Substitutions in a nanobody designed against a bacterial GNAT family acetyltransferase

The target is a bacterial GNAT family acetyltransferase, or possibly one domain of it: MYRADGDTSTVLGAFDAERLVGTVMVGHDGHRGWVYYLAVDDRMRGTGLGQRMMAAAEDWLRANGVVKVQLMVRSGNDLVLGFYEHLGYEDANVQVRSKWLIQPTN

The starting nanobody, numbered sequentially rather than by an antibody scheme, is: QVQLQESGGGLVQAGGSLRLSCAASGNISSIEMTGWYRQAPGKEREFVASILWDGRTYYADSVKGRFTISRDNAKNTVYLQMNSLKPEDTAVYYCAVLLPDSSNPFVLRLYWGQGTQVTVSS

Folding the sequences together gives this model.
């Protein structure tokens, strides 16, 4: 699913006919850009599609006046870190801290 | 409207070479990504090689070192040089391009050519 630009976030999609093969969720908070999610169909992994989706997200951020983009990767996921390092993303040398404002129910 | 014209397929003996071409025409602004895929009888279509707008290339493990993808931007044409061909490379080879949707800039679409047959005899 996608929605019109003009907000602080958007979803970009890549399709083969009616089948979704790539998606990236990207946004900004008035200061920094963020890539929230990138997913590529297994049959399209290793083809460059992920790189192209990231380029589209970065273009959208530039068009919205954003000069720096950030993202988070789960600890120990060296393969995904390698992908982003290949695209020029560097270690920001920070740790992420989180707090539930409403506790999840079991 | 995008039109893809593949050429260069044919019959070749093992160890030989072929060069495939994919020429793009029609209402296109720029090609973001061009790829080659292949499908052998009774098998699923599989990725072979791609080249992105910035010149980066990707290859399936089965073809690395033997196949080379390249681009001529002046002609909107992408080439696949196939060397050291093996009977296992026998397939219909399809060109695909990734372009922005004409009516929705947040959507990218893959467009496929008709395919060209490559047959490698032993």
């Amino acid at each position: 699913m996608y929605r019109a630009d003009g907000d602080t976030s958007t979803v970009l999609g890549a399709f083969d006919a009616e089948r979704l093969v790539g998606t990236v969720m990207v946004g900004h908070d008035g200061h920094r850009g963020w890539v929230y999610y990138l997913a590529v169909d297994d049959r399209m992994r290793g083809t460059g599609l992920g790189q192209r989706m990231m380029a589209a997200a970065e273009d959208w951020l530039r068009a919205n006046g954003v000069v720096k983009v950030q993202l988070m990767v789960r600890s120990g996921n060296d393969l995904v870190l390698g992908f982003y390092e290949h695209l020029g993303y560097e270690d920001a040398n920070v740790q992420v801290r989180s707090k539930w404002l409403i506790q999840p129910t079991n | 409207q995008v039109q893809l014209q593949e050429s260069g397929g044919g019959l070749v003996q093992a160890g030989g070479s072929l060069r495939l071409s994919c020429a793009a025409s029609g209402n296109i602004s720029s090609i973001e990504m061009t790829g080659w895929y292949r499908q052998a009888p009774g098998k699923e279509r599989e990725f072979v090689a791609s080249i992105l707008w910035d010149g980066r290339t990707y290859y399936a493990d089965s073809v690395k070192g033997r196949f080379t993808i390249s681009r001529d931007n002046a002609k909107n044409t992408v080439y696949l040089q196939m060397n050291s061909l093996k009977p296992e490379d026998t397939a219909v080879y399809y060109c695909a391009v990734l372009l922005p949707d004409s009516s929705n800039p947040f959507v990218l679409r893959l467009y496929w050519g008709q395919g060209t047959q490559v047959t490698v005899s032993s």

All structures and binding outcomes here are computational estimates, and none has been measured.

Nanobody Y58, in CDR2, lies against the target's G46–G48 loop and hydrogen-bonds to its Q51. What does Y58D do? The calculation strongly disfavors it and finds no reliable pose. A short, charged aspartate probably cannot replace the ring that covers this loop, so the starting design remains the template.

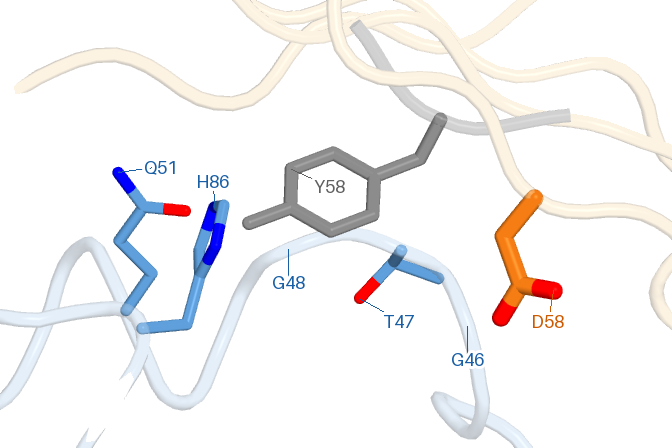
Y58D near target G46, T47, G48 and Q51, with the old side chain gray, the new one orange and target residues blue. Each close-up shows one of several predicted models, with close polar atoms joined by dashes; the discussion ignores those that don't recur across predictions.

What happens with M33Q and S50Q, when CDR1's M33 touches target L49 and CDR2's S50 hydrogen-bonds to the backbone of target T47? The variant is predicted to bind far worse, and its placement is uncertain. Glutamine is more polar than methionine and bulkier than serine, so either substitution could be responsible.

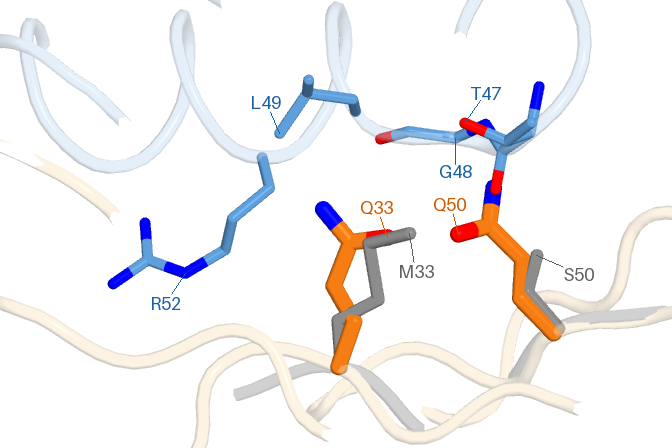
M33Q and S50Q laid onto the template's pose, near target T47, G48, L49 and R52.

Nanobody L52 rests on target G48 and Q51, while F106 in CDR3 contacts target T10, L12 and W60 and pairs backbones with G13. How do L52R and F106N fare? They are predicted to be highly deleterious, leaving no dependable pose. Both trade hydrophobic packing for polar groups, and the arginine might also be repelled by target R52.

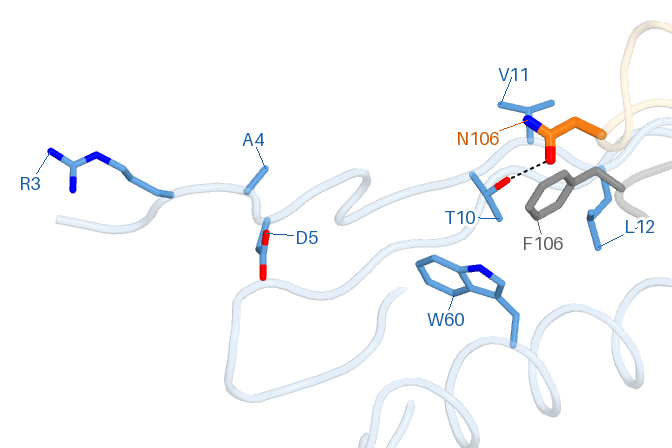
F106N near target T10, L12 and W60.

In CDR3, L98 only grazes target L49 and R52, and N104 makes no lasting contact. What follows from L98I with N104F? By the model, this variant is much less likely to bind, and no clear complex emerges. The contacts do not explain this, though CDR3 may change shape.

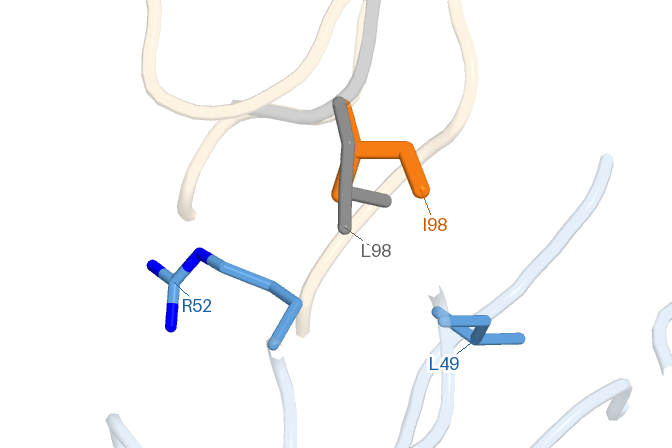
L98I near target L49 and R52.

Consider Y58F with F106K, altering the rings on the target's G46–G48 loop and on its T10, L12 and W60. How does the prediction respond? The variant is predicted to bind better and becomes the template. F58 packs on target T47, G48 and Q51 without the hydrogen bond, and nanobody L52 loses touch with Q51. K106 keeps the L12 contact and G13 pairing, hydrogen-bonds to T10 and forms a salt bridge with target D7. Lysine plausibly suits a site with both greasy and polar parts, but neither substitution is tested alone.

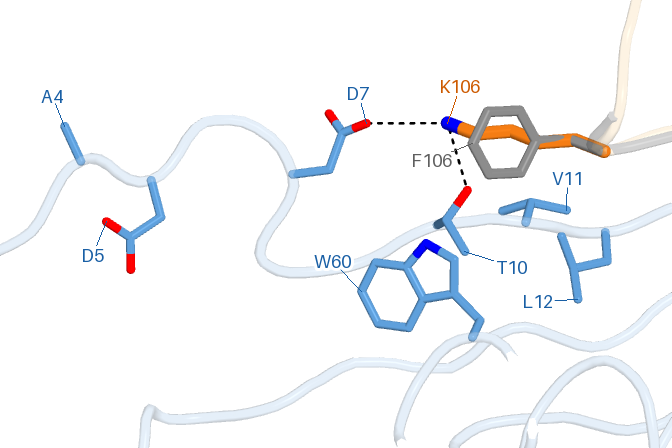
F106K near target D7, T10, L12 and W60.

CDR3's L108 pairs backbones with target G13 and F15 and packs on A14 and R52. What if L108Q accompanies F58Y, which restores the hydroxyl beside target Q51? The pair is strongly disfavored, and the nanobody moves: Y58 now meets target M25 and Y36, while Q108 merely brushes A39 and V40. Because the starting design accommodates tyrosine, losing the leucine is the likelier cause.

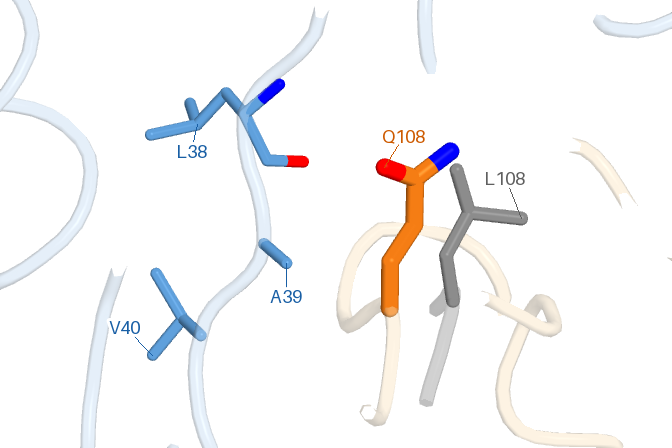
L108Q with the template laid onto the new pose, near target L38, A39 and V40.

How does S50Q behave alone, replacing the serine bonded to the backbone of target T47? Predicted binding is far worse, with no trustworthy pose. Glutamine can hydrogen-bond, but is probably too long for this spot. This substitution could thus account for the earlier result with M33Q.

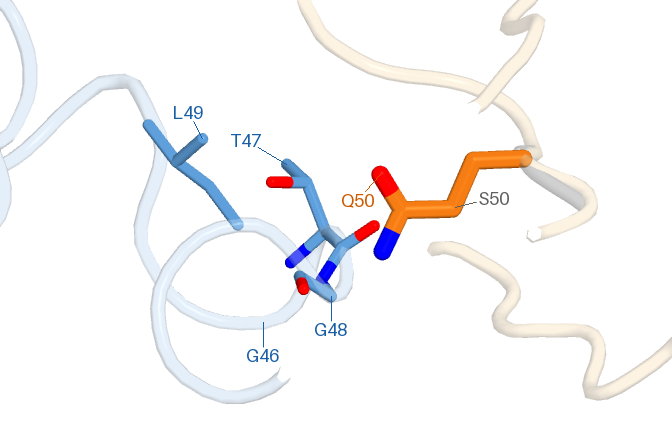
S50Q laid onto the template's pose, near target G46, T47, G48 and L49.

And S50R, at the same serine, combined with R56M, at a CDR2 arginine that leans on target Q51? The model rates binding as much less likely and cannot settle on a pose. Arginine presumably crowds the loop as glutamine may, leaving the effect of R56M unknown.

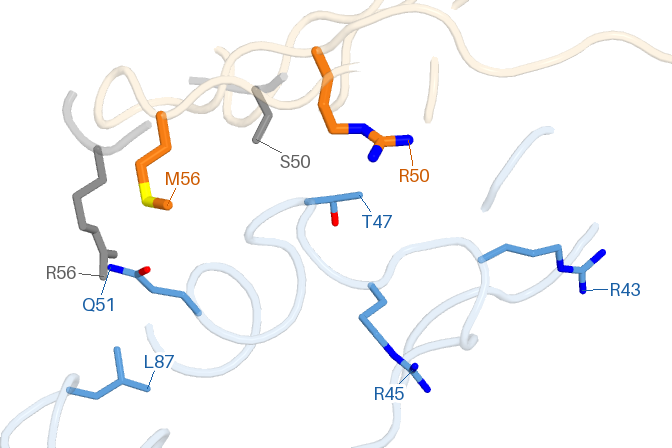
S50R and R56M near target R43, R45, T47 and Q51.

Nanobody F58 covers target T47, G48 and Q51, and L98 sits at the fringe of target L49 and R52. What comes of F58W with L98I? The variant is predicted to bind worse. W58 keeps only Q51, whereas I98 touches as lightly as leucine does. The larger ring seems to fit the loop poorly, although L98I appears in both disfavored pairs and may contribute.

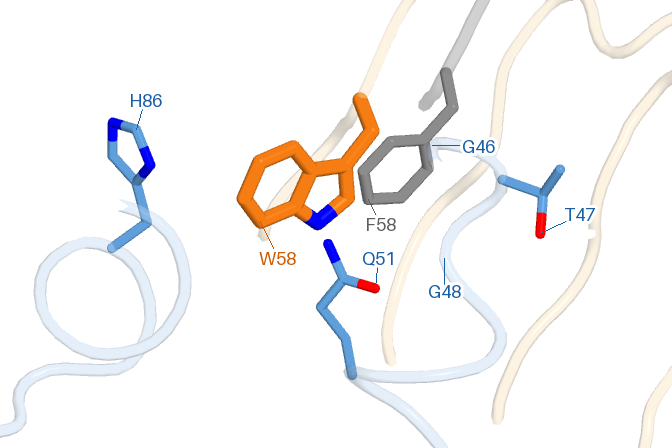
F58W near target G46, T47, G48 and Q51.

What about L98Q and L108K, replacing that fringe leucine and the one on target A14 and R52? The calculation strongly disfavors them and yields no convincing complex. Both add polarity near a largely hydrophobic surface, and lysine may place a positive charge beside target R52.

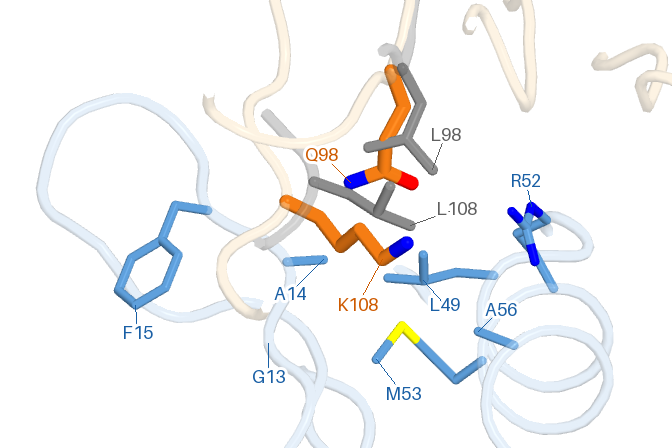
L108K and L98Q laid onto the template's pose, near target A14, F15, L49 and R52.

S50A removes just the hydroxyl from the serine that bonds to target T47. How much does that matter? It is predicted to be highly deleterious. A50 scarcely reaches T47, and the hydrogen bond is gone. Together with glutamine and arginine, this suggests that the position needs both small size and a hydrogen-bond donor.

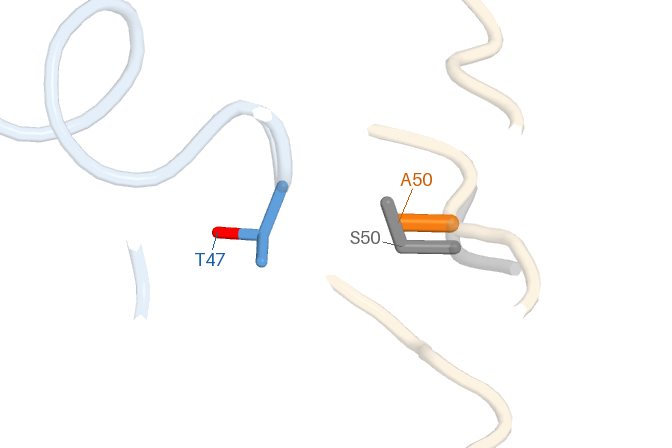
S50A beside target T47.

Nanobody L52 now rests on target G48, and L108 still lies along the target's G13–F15 strand. What is the effect of L52Y with L108N? The variant is much less likely to bind, by the model, and has no well-defined pose. Tyrosine may be too bulky, and asparagine is another polar replacement for L108, but their effects cannot be separated.

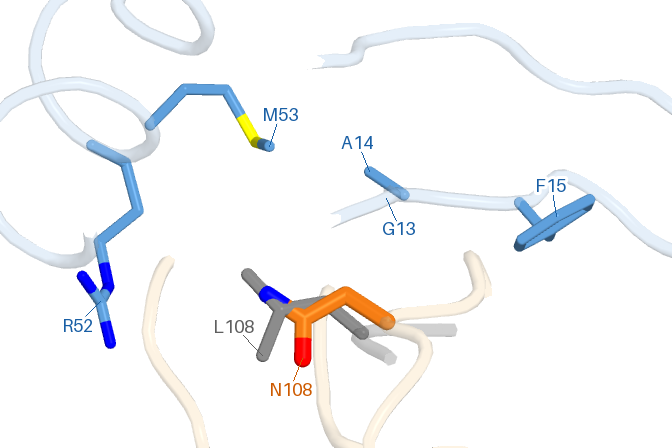
L108N laid onto the template's pose, near target G13, A14, F15 and R52.

CDR1's E32 forms a salt bridge with target R52, and CDR3's L110 touches target D16 while pairing backbones with F15. How do E32L and L110F fare? The calculation favors them, and both enter the template. L32 packs on R52 without the salt bridge, and nanobody M33 regains contact with target L49. F110 keeps the leucine's contacts and also reaches target V21, M44 and L49. Filling this hydrophobic patch is a plausible source of the gain, though E32L may share the credit.

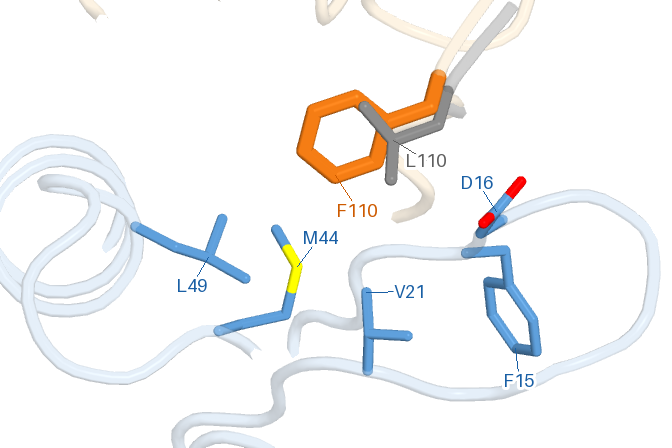
L110F near target F15, D16, V21, M44 and L49.

What does R56Q do to the nanobody arginine resting on target Q51? It is predicted to be neutral, so the template keeps R56. Q56 hydrogen-bonds to Q51, apparently an even trade for the arginine's packing.

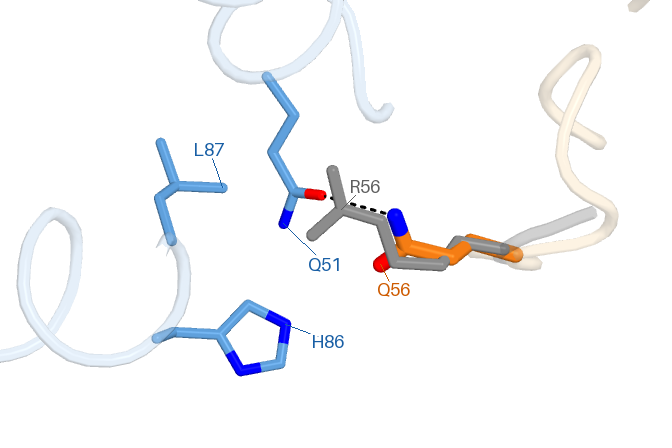
R56Q near target Q51, H86 and L87.

CDR3's V107 packs on target F15. What changes with V107I? Predicted binding stays about the same, and valine is retained. I107 touches the same residue, so its extra carbon seems to find nothing new.

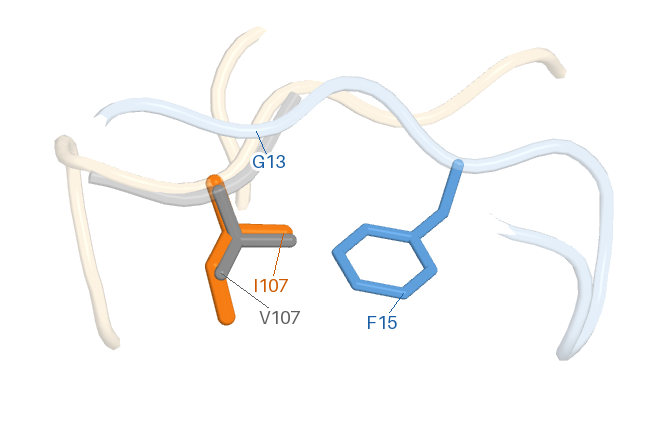
V107I near target G13 and F15.

CDR2's W53 lies against target R52 and A55. How does W53D affect the design? It is predicted to be beneficial and is carried forward. D53 gives up A55 but still packs on R52 and forms a salt bridge with it, while nanobody L32 gains a backbone hydrogen bond to that arginine. The acid probably supplies the charge partner removed by E32L.

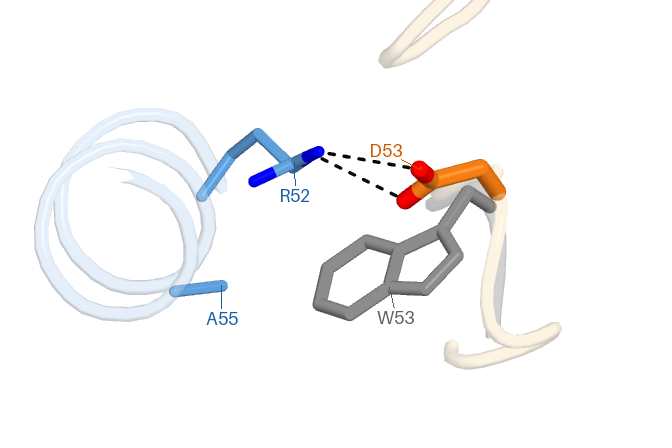
W53D near target R52 and A55.

The best design carries E32L, W53D, Y58F, F106K and L110F, and is predicted to bind far better than the start, with a confidently modelled interface: QVQLQESGGGLVQAGGSLRLSCAASGNISSILMTGWYRQAPGKEREFVASILDDGRTFYADSVKGRFTISRDNAKNTVYLQMNSLKPEDTAVYYCAVLLPDSSNPKVLRFYWGQGTQVTVSS

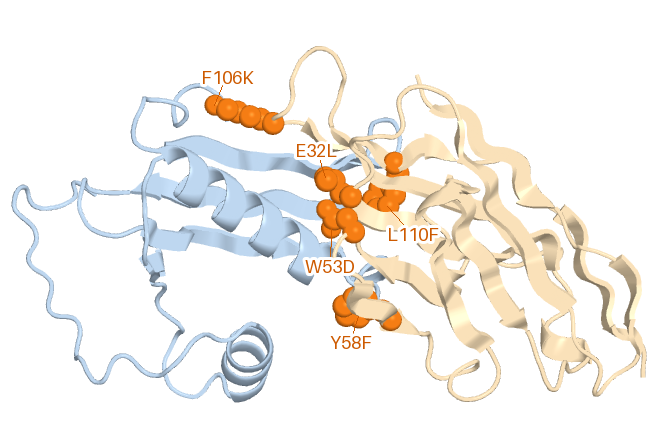
The final complex, with the target pale blue, the nanobody pale orange and side chains that differ from the start as orange spheres.

The predictions favor a CDR3 that pairs with the target's G13–F15 strand through the backbones of positions 106, 108 and 110. They favor leucine at 108 against target A14, and phenylalanine at 110 reaching V21, M44 and L49. Lysine suits 106 beside target T10 and L12, although its salt bridge to D7 is absent from the final model. In CDR2, they favor serine at 50 bonded to target T47, phenylalanine at 58 over the same loop, and aspartate at 53 facing target R52. Positions 56 and 107 tolerate the modest changes tried.

The calculations argue against enlarging nanobody S50 or removing its hydroxyl, and against aspartate at 58. On the weaker evidence of paired substitutions, they also discourage tryptophan at 58, polar residues at 108, and replacing the nanobody's L52 or L98.